Client: What chemical problem does this site on the CRISPR-associated protein Cas2 pose for a nanobody?

Consultant: Its helices and loops mix nonpolar side chains with polar groups and exposed backbone. A binder has to cover the greasy parts while replacing the hydrogen bonds that the polar parts make with water. All structures and outcomes here are computed, not measured.

Client: The target sequence is: MKMNTILISYDLRAPGKDYPKLKSHLESYGNWAKPLESVWLIRTALTAVQVRDAAKNNVDQNDKIFAVDITSKESAWNNLSNDVSQWIQSNWK

The starting nanobody is: DVQLVESGGGLVQPGGSLRLSCAASGDASRIAGTGWYRQAPGKQRELVATIFKGGTTMYADSVKGRFTISRDNAKNTVYLQMNSLRPEDTAVYYCNAGRATSDGPSPEYWGQGTLVTVSS

Predicted structure:
């Protein structure tokens, strides 16, 4: 099974209104980590396009969403929690 | 912890229908997302369908229009209705789910699988 690691990031114009719905949606992938406030890493069989499409249903039409397949690409980080760091190490290739 | 149990598999003729169930137990009130996967003999496991907490669904191209994923939150159960079955749908079907946490990363759970055989 091909599993992808998809980075999704967003810029919400009204985060108090839209973020709870988007958060609940992203959590429902079931295998994810959240390294930054507006950045999620999703381990899924879906493509970046499909991840973007599903997220669109959970935001307003003027909100910005960016998704990219970063599977097996070089990564580096500073000052992430141990849990997120371990997730990245286990869910990257 | 969470346990997932699949049921509803069996032998069916081409063109027939089956309904699979994925029942979650344990700390099941925190289940986030559910997907159905399948693995045919000698092949890698592939995604069949997924349902998000908000009700959005996605399907593999090979099953669109024939399979429907749904959820009963009161029963902590996800269903896969499979219509117009073909011999190439023969596989062990697995359900998969994660559990929402307040602190990320989500733990992932798999069931043991249920066999679907489509043969005349």
């Amino acid at each position: 099974m091909k599993m992808n690691t998809i980075l999704i990031s967003y810029d919400l114009r009204a985060p108090g209104k839209d973020y709870p719905k988007l958060k609940s949606h992203l959590e429902s992938y079931g295998n994810w980590a959240k390294p930054l406030e507006s950045v999620w890493l999703i381990r899924t069989a879906l493509t970046a396009v499909q991840v973007r499409d599903a997220a669109k249903n959970n935001v307003d039409q003027n909100d910005k969403i960016f998704a990219v397949d970063i599977t097996s690409k070089e990564s580096a980080w500073n000052n992430l929690s141990n849990d997120v760091s371990q997730w990245i190490q286990s869910n990257w290739k | 912890d969470v346990q997932l149990v699949e049921s509803g598999g069996g032998l069916v003729q081409p063109g027939g229908s089956l309904r699979l169930s994925c029942a979650a137990s344990g700390d099941a009130s925190r289940i986030a997302g559910t997907g159905w996967y399948r693995q045919a003999p000698g092949k890698q496991r592939e995604l069949v369908a997924t349902i998000f907490k908000g009700g959005t669904t996605m399907y593999a191209d090979s099953v669109k229009g024939r399979f429907t994923i749904s959820r009963d939150n009161a029963k902590n159960t996800v269903y896969l209705q499979m219509n117009s079955l073909r011999p190439e749908d023969t596989a062990v079907y697995y359900c998969n789910a994660g559990r929402a946490t307040s602190d990320g990363p989500s733990p992932e759970y798999w069931g043991q699988g249920t066999l679907v055989t489509v043969s005349s």

Numbering runs sequentially along each chain. Where do they meet?

Consultant: In the binder's CDR2 loop, F52 rests against target H25, S28, Y29 and A54, and M58 against target L46, Q50, D53 and A54. CDR3 reaches the target's G30 to A33 stretch and the helix bearing D83 and W87. The framework covers target M1, A45 and L46.

Client: How would binding shift with T50->R and F52->M?

Consultant: It would likely weaken. These CDR2 replacements put a charge where threonine grazes target L46 and remove the ring lying against target H25 and Y29. No reliable pose emerges, and either could be responsible. The starting design remains the running best.

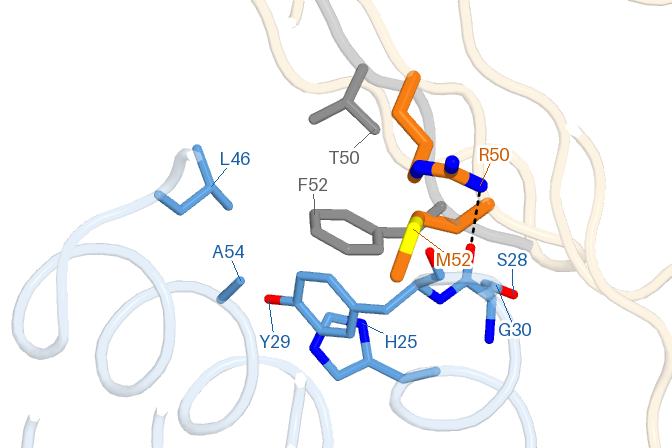
F52->M and T50->R near target H25, Y29 and L46, with old side chains gray, new ones orange and target residues blue. In every panel, a dashed line is a polar contact in that particular model; the description keeps to bonds found in a majority of the models.

Client: Does the candidate with A32->Y and G33->Q improve binding?

Consultant: No, a predicted regression, so both are dropped. These small CDR1 residues sit beside target E27 and S28. Larger ones may crowd that surface, but the candidate cannot be placed with confidence.

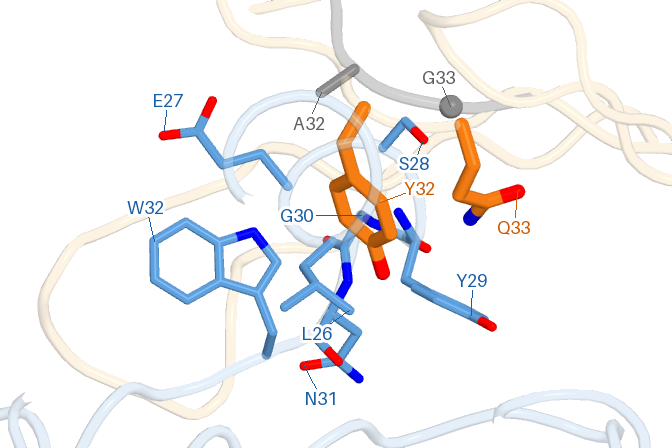
A32->Y and G33->Q laid onto the earlier pose, near target E27 and S28.

Client: Would G98->I with D103->T make a stronger or weaker candidate?

Consultant: Stronger, by prediction, and it becomes the running best. In CDR3, I98 presses on target G30, which glycine only brushes, while position 103 has no lasting contact either way. The pose shifts: binder Y59 gains a backbone hydrogen bond to target Q50, and binder S106 switches its backbone pairing from target W32 to G30. Neither replacement can take sole credit.

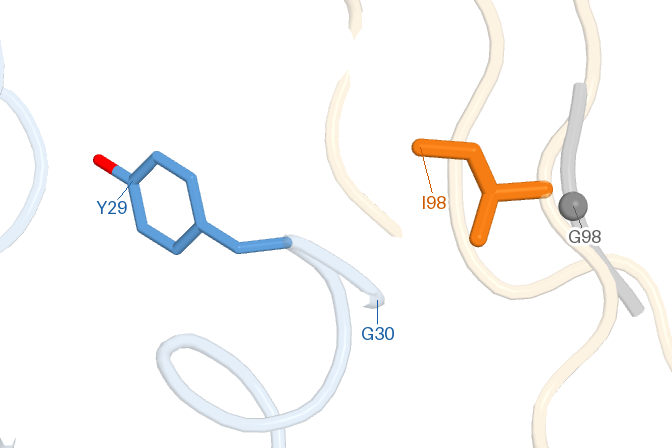
G98->I near target Y29 and G30, with the old binder laid onto the new pose.

Client: Any binding benefit from P105->Q?

Consultant: Yes, a predicted benefit, and it carries forward. This CDR3 proline skims target G30 and N31, and glutamine skims G30 and W87, so contacts explain little. Releasing proline's constraint on the backbone may help.

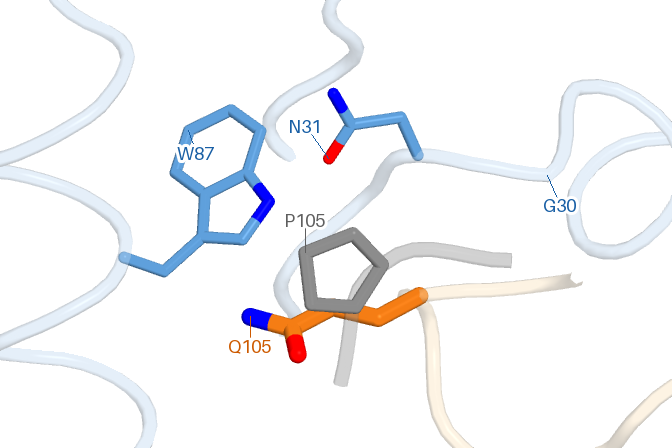
P105->Q beside target G30, N31 and W87.

Client: What happens to binding with F52->D, T56->E, T101->A and G104->L?

Consultant: It is predicted to weaken sharply, so none is kept. No dependable pose remains. Binder F52 and T56 both lie on target A54, and burying acids there is plausibly costly. The CDR3 replacements, beside target E27 and W32, could also contribute.

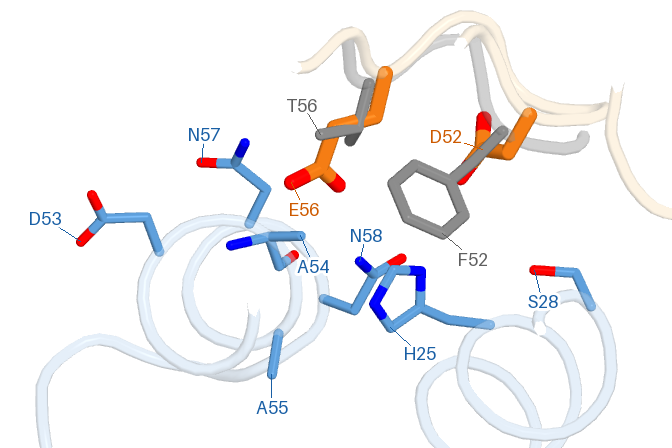
F52->D and T56->E laid onto the earlier pose, near target H25, D53 and A54.

Client: Is G54->E with Q105->R an improvement?

Consultant: Yes, a computed improvement, and the new running best. Where CDR2's glycine has no stable partner, E54 lies against target H25 and N58 and hydrogen-bonds to both. Binder R105 goes beyond glutamine's glancing contact, pairing backbones with target G30 and forming a salt bridge with D83. Both look complementary, but their effects are not separated.

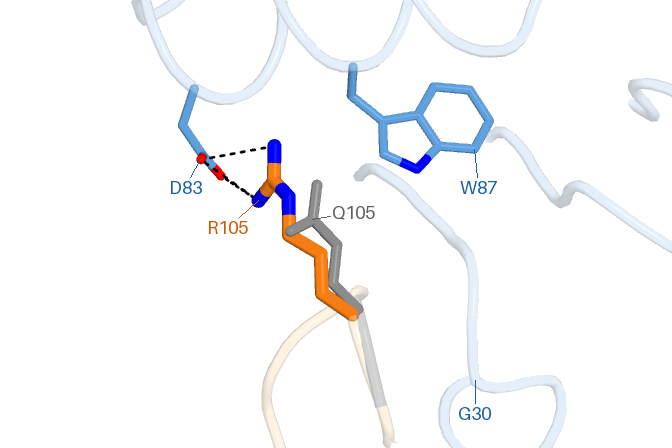
Q105->R with target G30, D83 and W87.

Client: Stronger or weaker with T101->Y?

Consultant: Far weaker, the prediction says, so threonine stays. It grazes target E27 from CDR3, whereas tyrosine finds no steady partner, and binder R105 loses its salt bridge. The bulky ring may disturb the loop.

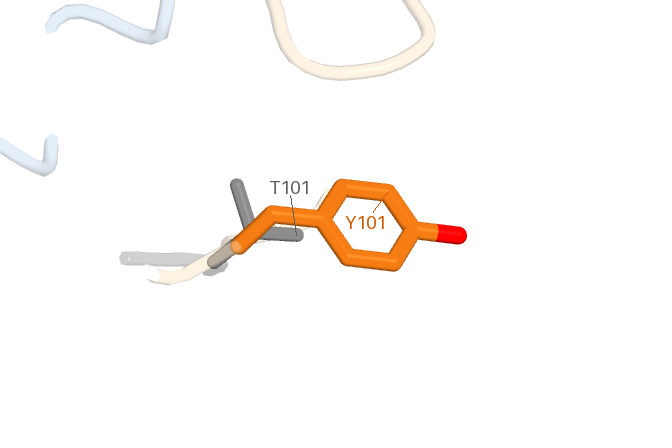
T101->Y, with no target residue close enough to draw.

Client: Does R99->L bring any benefit?

Consultant: No predicted benefit, no harm, and the running best stands. Neither side chain holds a contact with the target from this CDR3 position, which may explain the indifference.

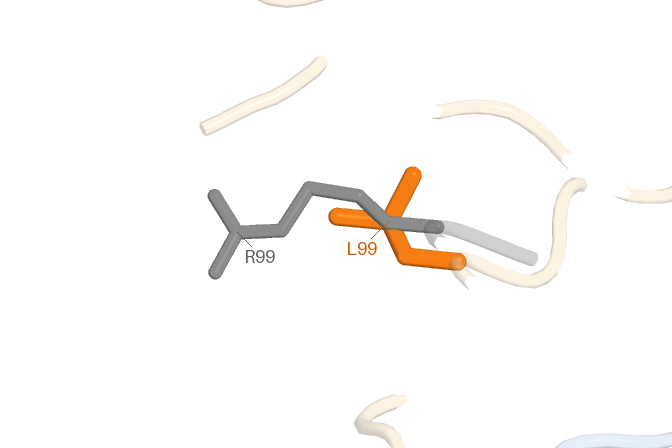
R99->L, with no target residue near enough to show.

Client: How would binding respond to G33->T, M58->I, T101->S and G104->S?

Consultant: It is expected to strengthen, and all carry forward. Binder T33 gains hydrogen bonds to target S28. Binder I58 keeps methionine's contacts with target L46, Q50 and A54 but leaves D53. Binder S104 adds packing to an existing backbone bond with target W32, while S101 still only brushes target E27. Some packing is lost elsewhere, and the gain belongs to the set.

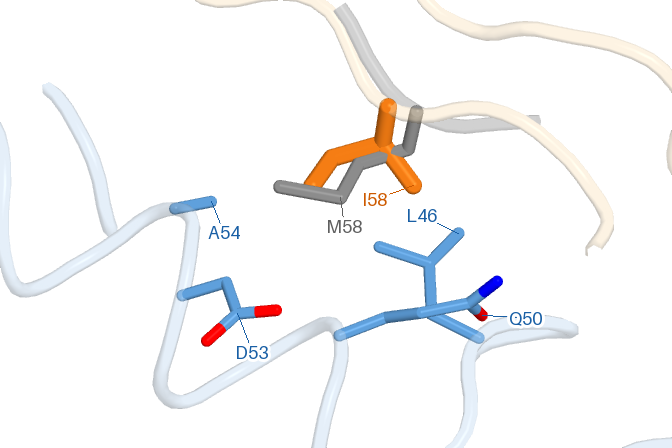
M58->I among target L46, Q50, D53 and A54.

Client: Do E54->D and S104->I improve on that?

Consultant: No, a modelled regression, and neither is kept. The shorter aspartate still bonds to target N58 but loses H25 and the packing on both. Binder I104 adds contact with target D83 and W87. Lost reach at 54 is a plausible cause, though not isolated.

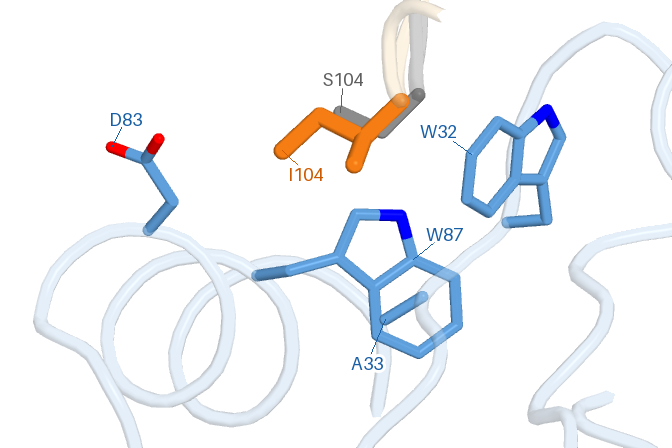
S104->I near target W32, D83 and W87.

Client: Would S104->L alone be stronger or weaker?

Consultant: Neither; it is predicted to be about equivalent, so serine stays. Leucine keeps the backbone bond to target W32 and adds packing on A33 and D83, to no evident advantage. That tolerance of bulk points tentatively to E54->D in the previous candidate.

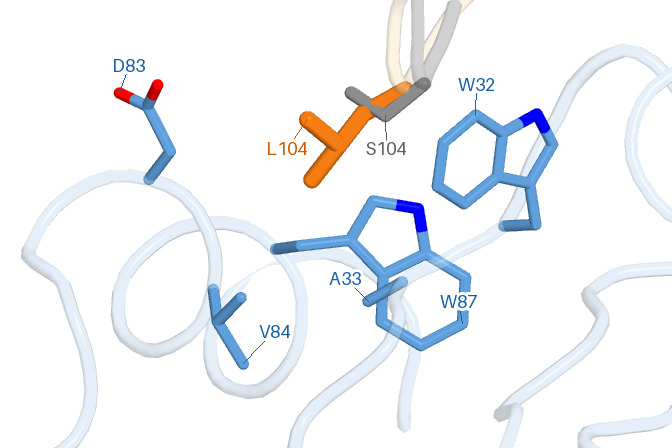
S104->L near target W32, A33 and D83.

Client: Any benefit from A32->G, R99->L, S102->T and S104->G?

Consultant: Yes, a predicted benefit, giving a new running best. Binder G32, L99 and T102 touch the target only lightly, and G104 keeps its backbone bond to target W32 without serine's packing. Elsewhere, binder S101 gains a backbone pairing with target E27 and packing on G30, while binder T33 and T103 lose hydrogen bonds. CDR3 may settle better as a whole.

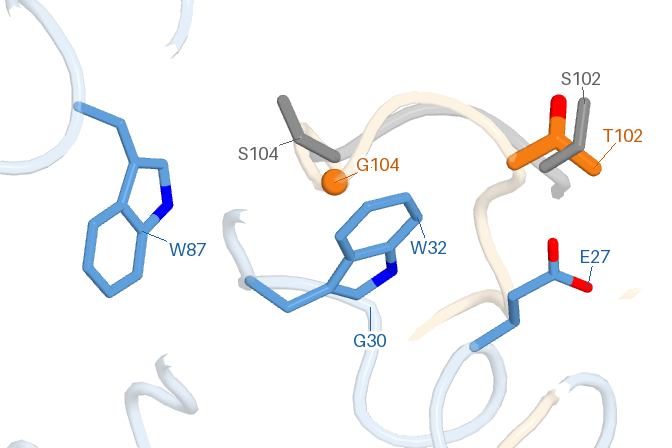
S104->G and S102->T with target E27, G30 and W32.

Client: How would binding shift with G32->F and R105->K?

Consultant: It is predicted to weaken, so both are dropped. Binder F32 makes fuller contact with target S28, but lysine loses arginine's bonds to target G30 and D83 and its contact with W87. Binder S101 also loses its backbone bonds. Either replacement might unsettle CDR3.

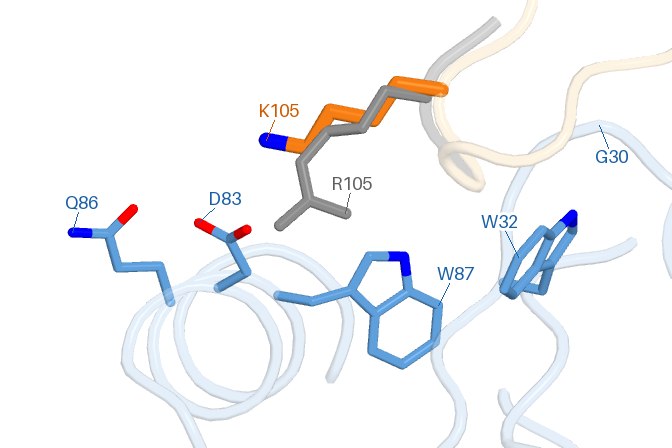
R105->K near target G30, D83 and W87.

Client: Does G32->L with T33->Y represent an improvement?

Consultant: No, a large predicted regression, and the running best stands. Both positions leave target S28: leucine meets target G30, and tyrosine reaches T44 and L46. The pose moves, and binder E54 loses its bond to target N58. Bulk in CDR1 seems to displace the binder.

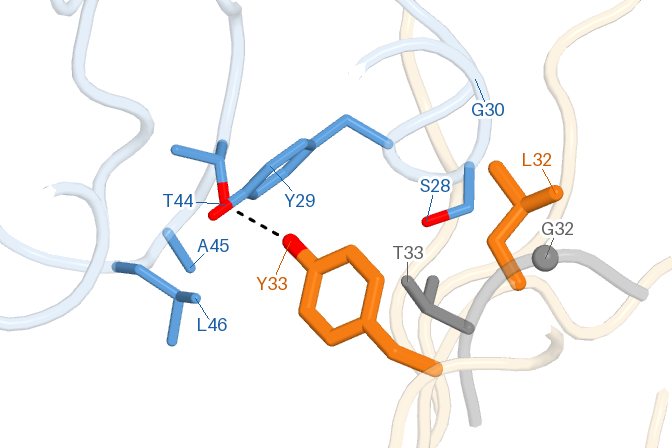
T33->Y and G32->L with target S28, G30, T44 and L46.

Client: Is a candidate with F52->M, I98->L, T102->A and R105->G stronger or weaker?

Consultant: Much weaker, as computed, and it is set aside. It gives up the ring against target H25 and Y29 and the arginine against D83 and W87, and alters two lightly engaged CDR3 residues. With no trustworthy pose, the blame cannot be divided.

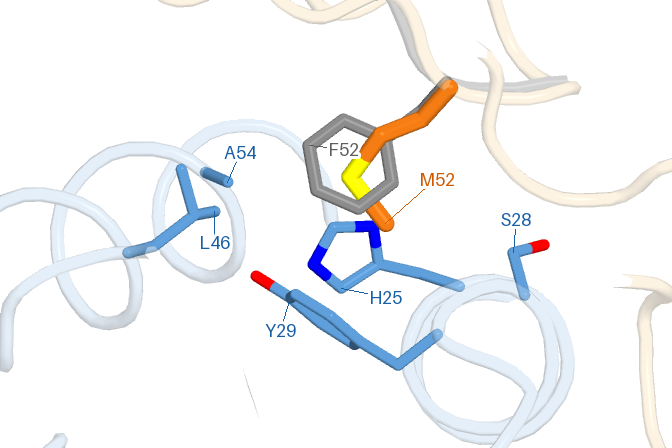
F52->M with target H25, Y29, L46 and A54.

Client: Any benefit from R105->S?

Consultant: Neither benefit nor harm is predicted, so arginine stays. Serine loses target D83 and W87 but keeps the backbone pairing with G30, and binder T102 gains packing on target E27. The salt bridge thus looks dispensable, and its loss alone is unlikely to explain the earlier setbacks.

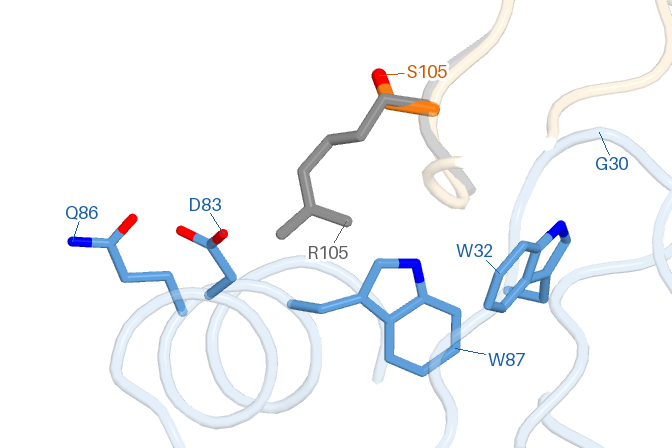
R105->S near target G30, D83 and W87.

Client: How would Y59->L and A100->G shift binding?

Consultant: No real shift is expected, and neither is adopted. In CDR2, position 59 trades its backbone bond to target Q50 for a faint touch. In CDR3, position 100 stays marginal beside target E27 and S28. New packing of binder L47 on target A45 may compensate.

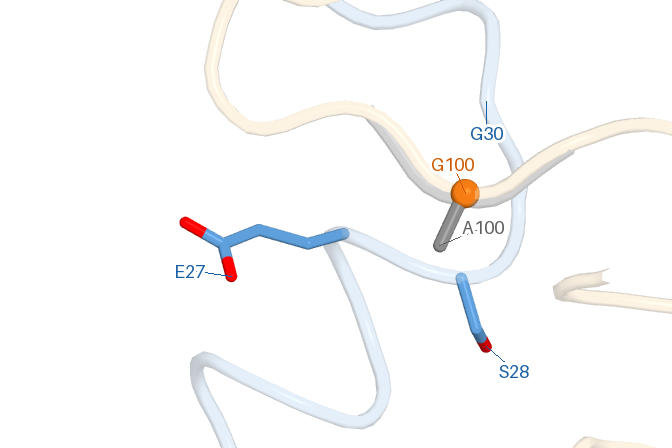
A100->G beside target E27, S28 and G30.

Client: Is F52->P an improvement?

Consultant: No, a severe predicted regression with no credible pose, so phenylalanine stays. Proline removes the ring spanning target H25, Y29, L46 and A54 and also restricts the CDR2 backbone. Either effect could matter.

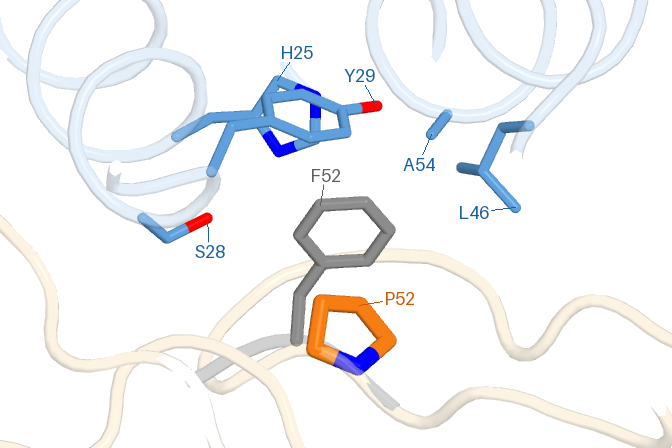
F52->P with target H25, Y29, L46 and A54.

Client: Which design is best overall?

Consultant: The candidate that introduces A32->G, R99->L, S102->T and S104->G on top of the earlier gains. It has a confidently modelled interface and is predicted to bind far better than the start. Its sequence is: DVQLVESGGGLVQPGGSLRLSCAASGDASRIGTTGWYRQAPGKQRELVATIFKEGTTIYADSVKGRFTISRDNAKNTVYLQMNSLRPEDTAVYYCNAILASTTGRSPEYWGQGTLVTVSS

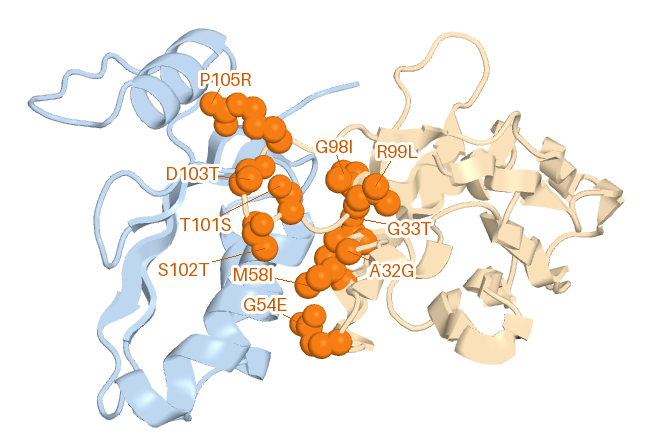
The whole final complex, with the target pale blue, the binder pale orange and side chains that differ from the start as orange spheres.

Client: What does this target want from a binder?

Consultant: In CDR2, the predictions favor aromatic F52 on the target's H25, Y29, L46 and A54 patch, with uncharged T56 and nonpolar I58 alongside. Every candidate replacing F52 fares worse, though only proline is tried alone. They also appear to favor glutamate at binder 54, long enough to reach both target H25 and N58.

In CDR3, they favor backbone hydrogen bonds from binder 101, 104, 105 and 106 to target E27, G30 and W32. Position 101 suits a small side chain, 104 tolerates glycine through leucine, and 105 does about equally well with arginine or serine. Framework Y37, R45 and W110 cover target M1, and binder L47 covers target L46.

They argue against proline at binder 52 or 105, tyrosine at 101 and, on evidence from combined replacements, bulky side chains at 32 and 33.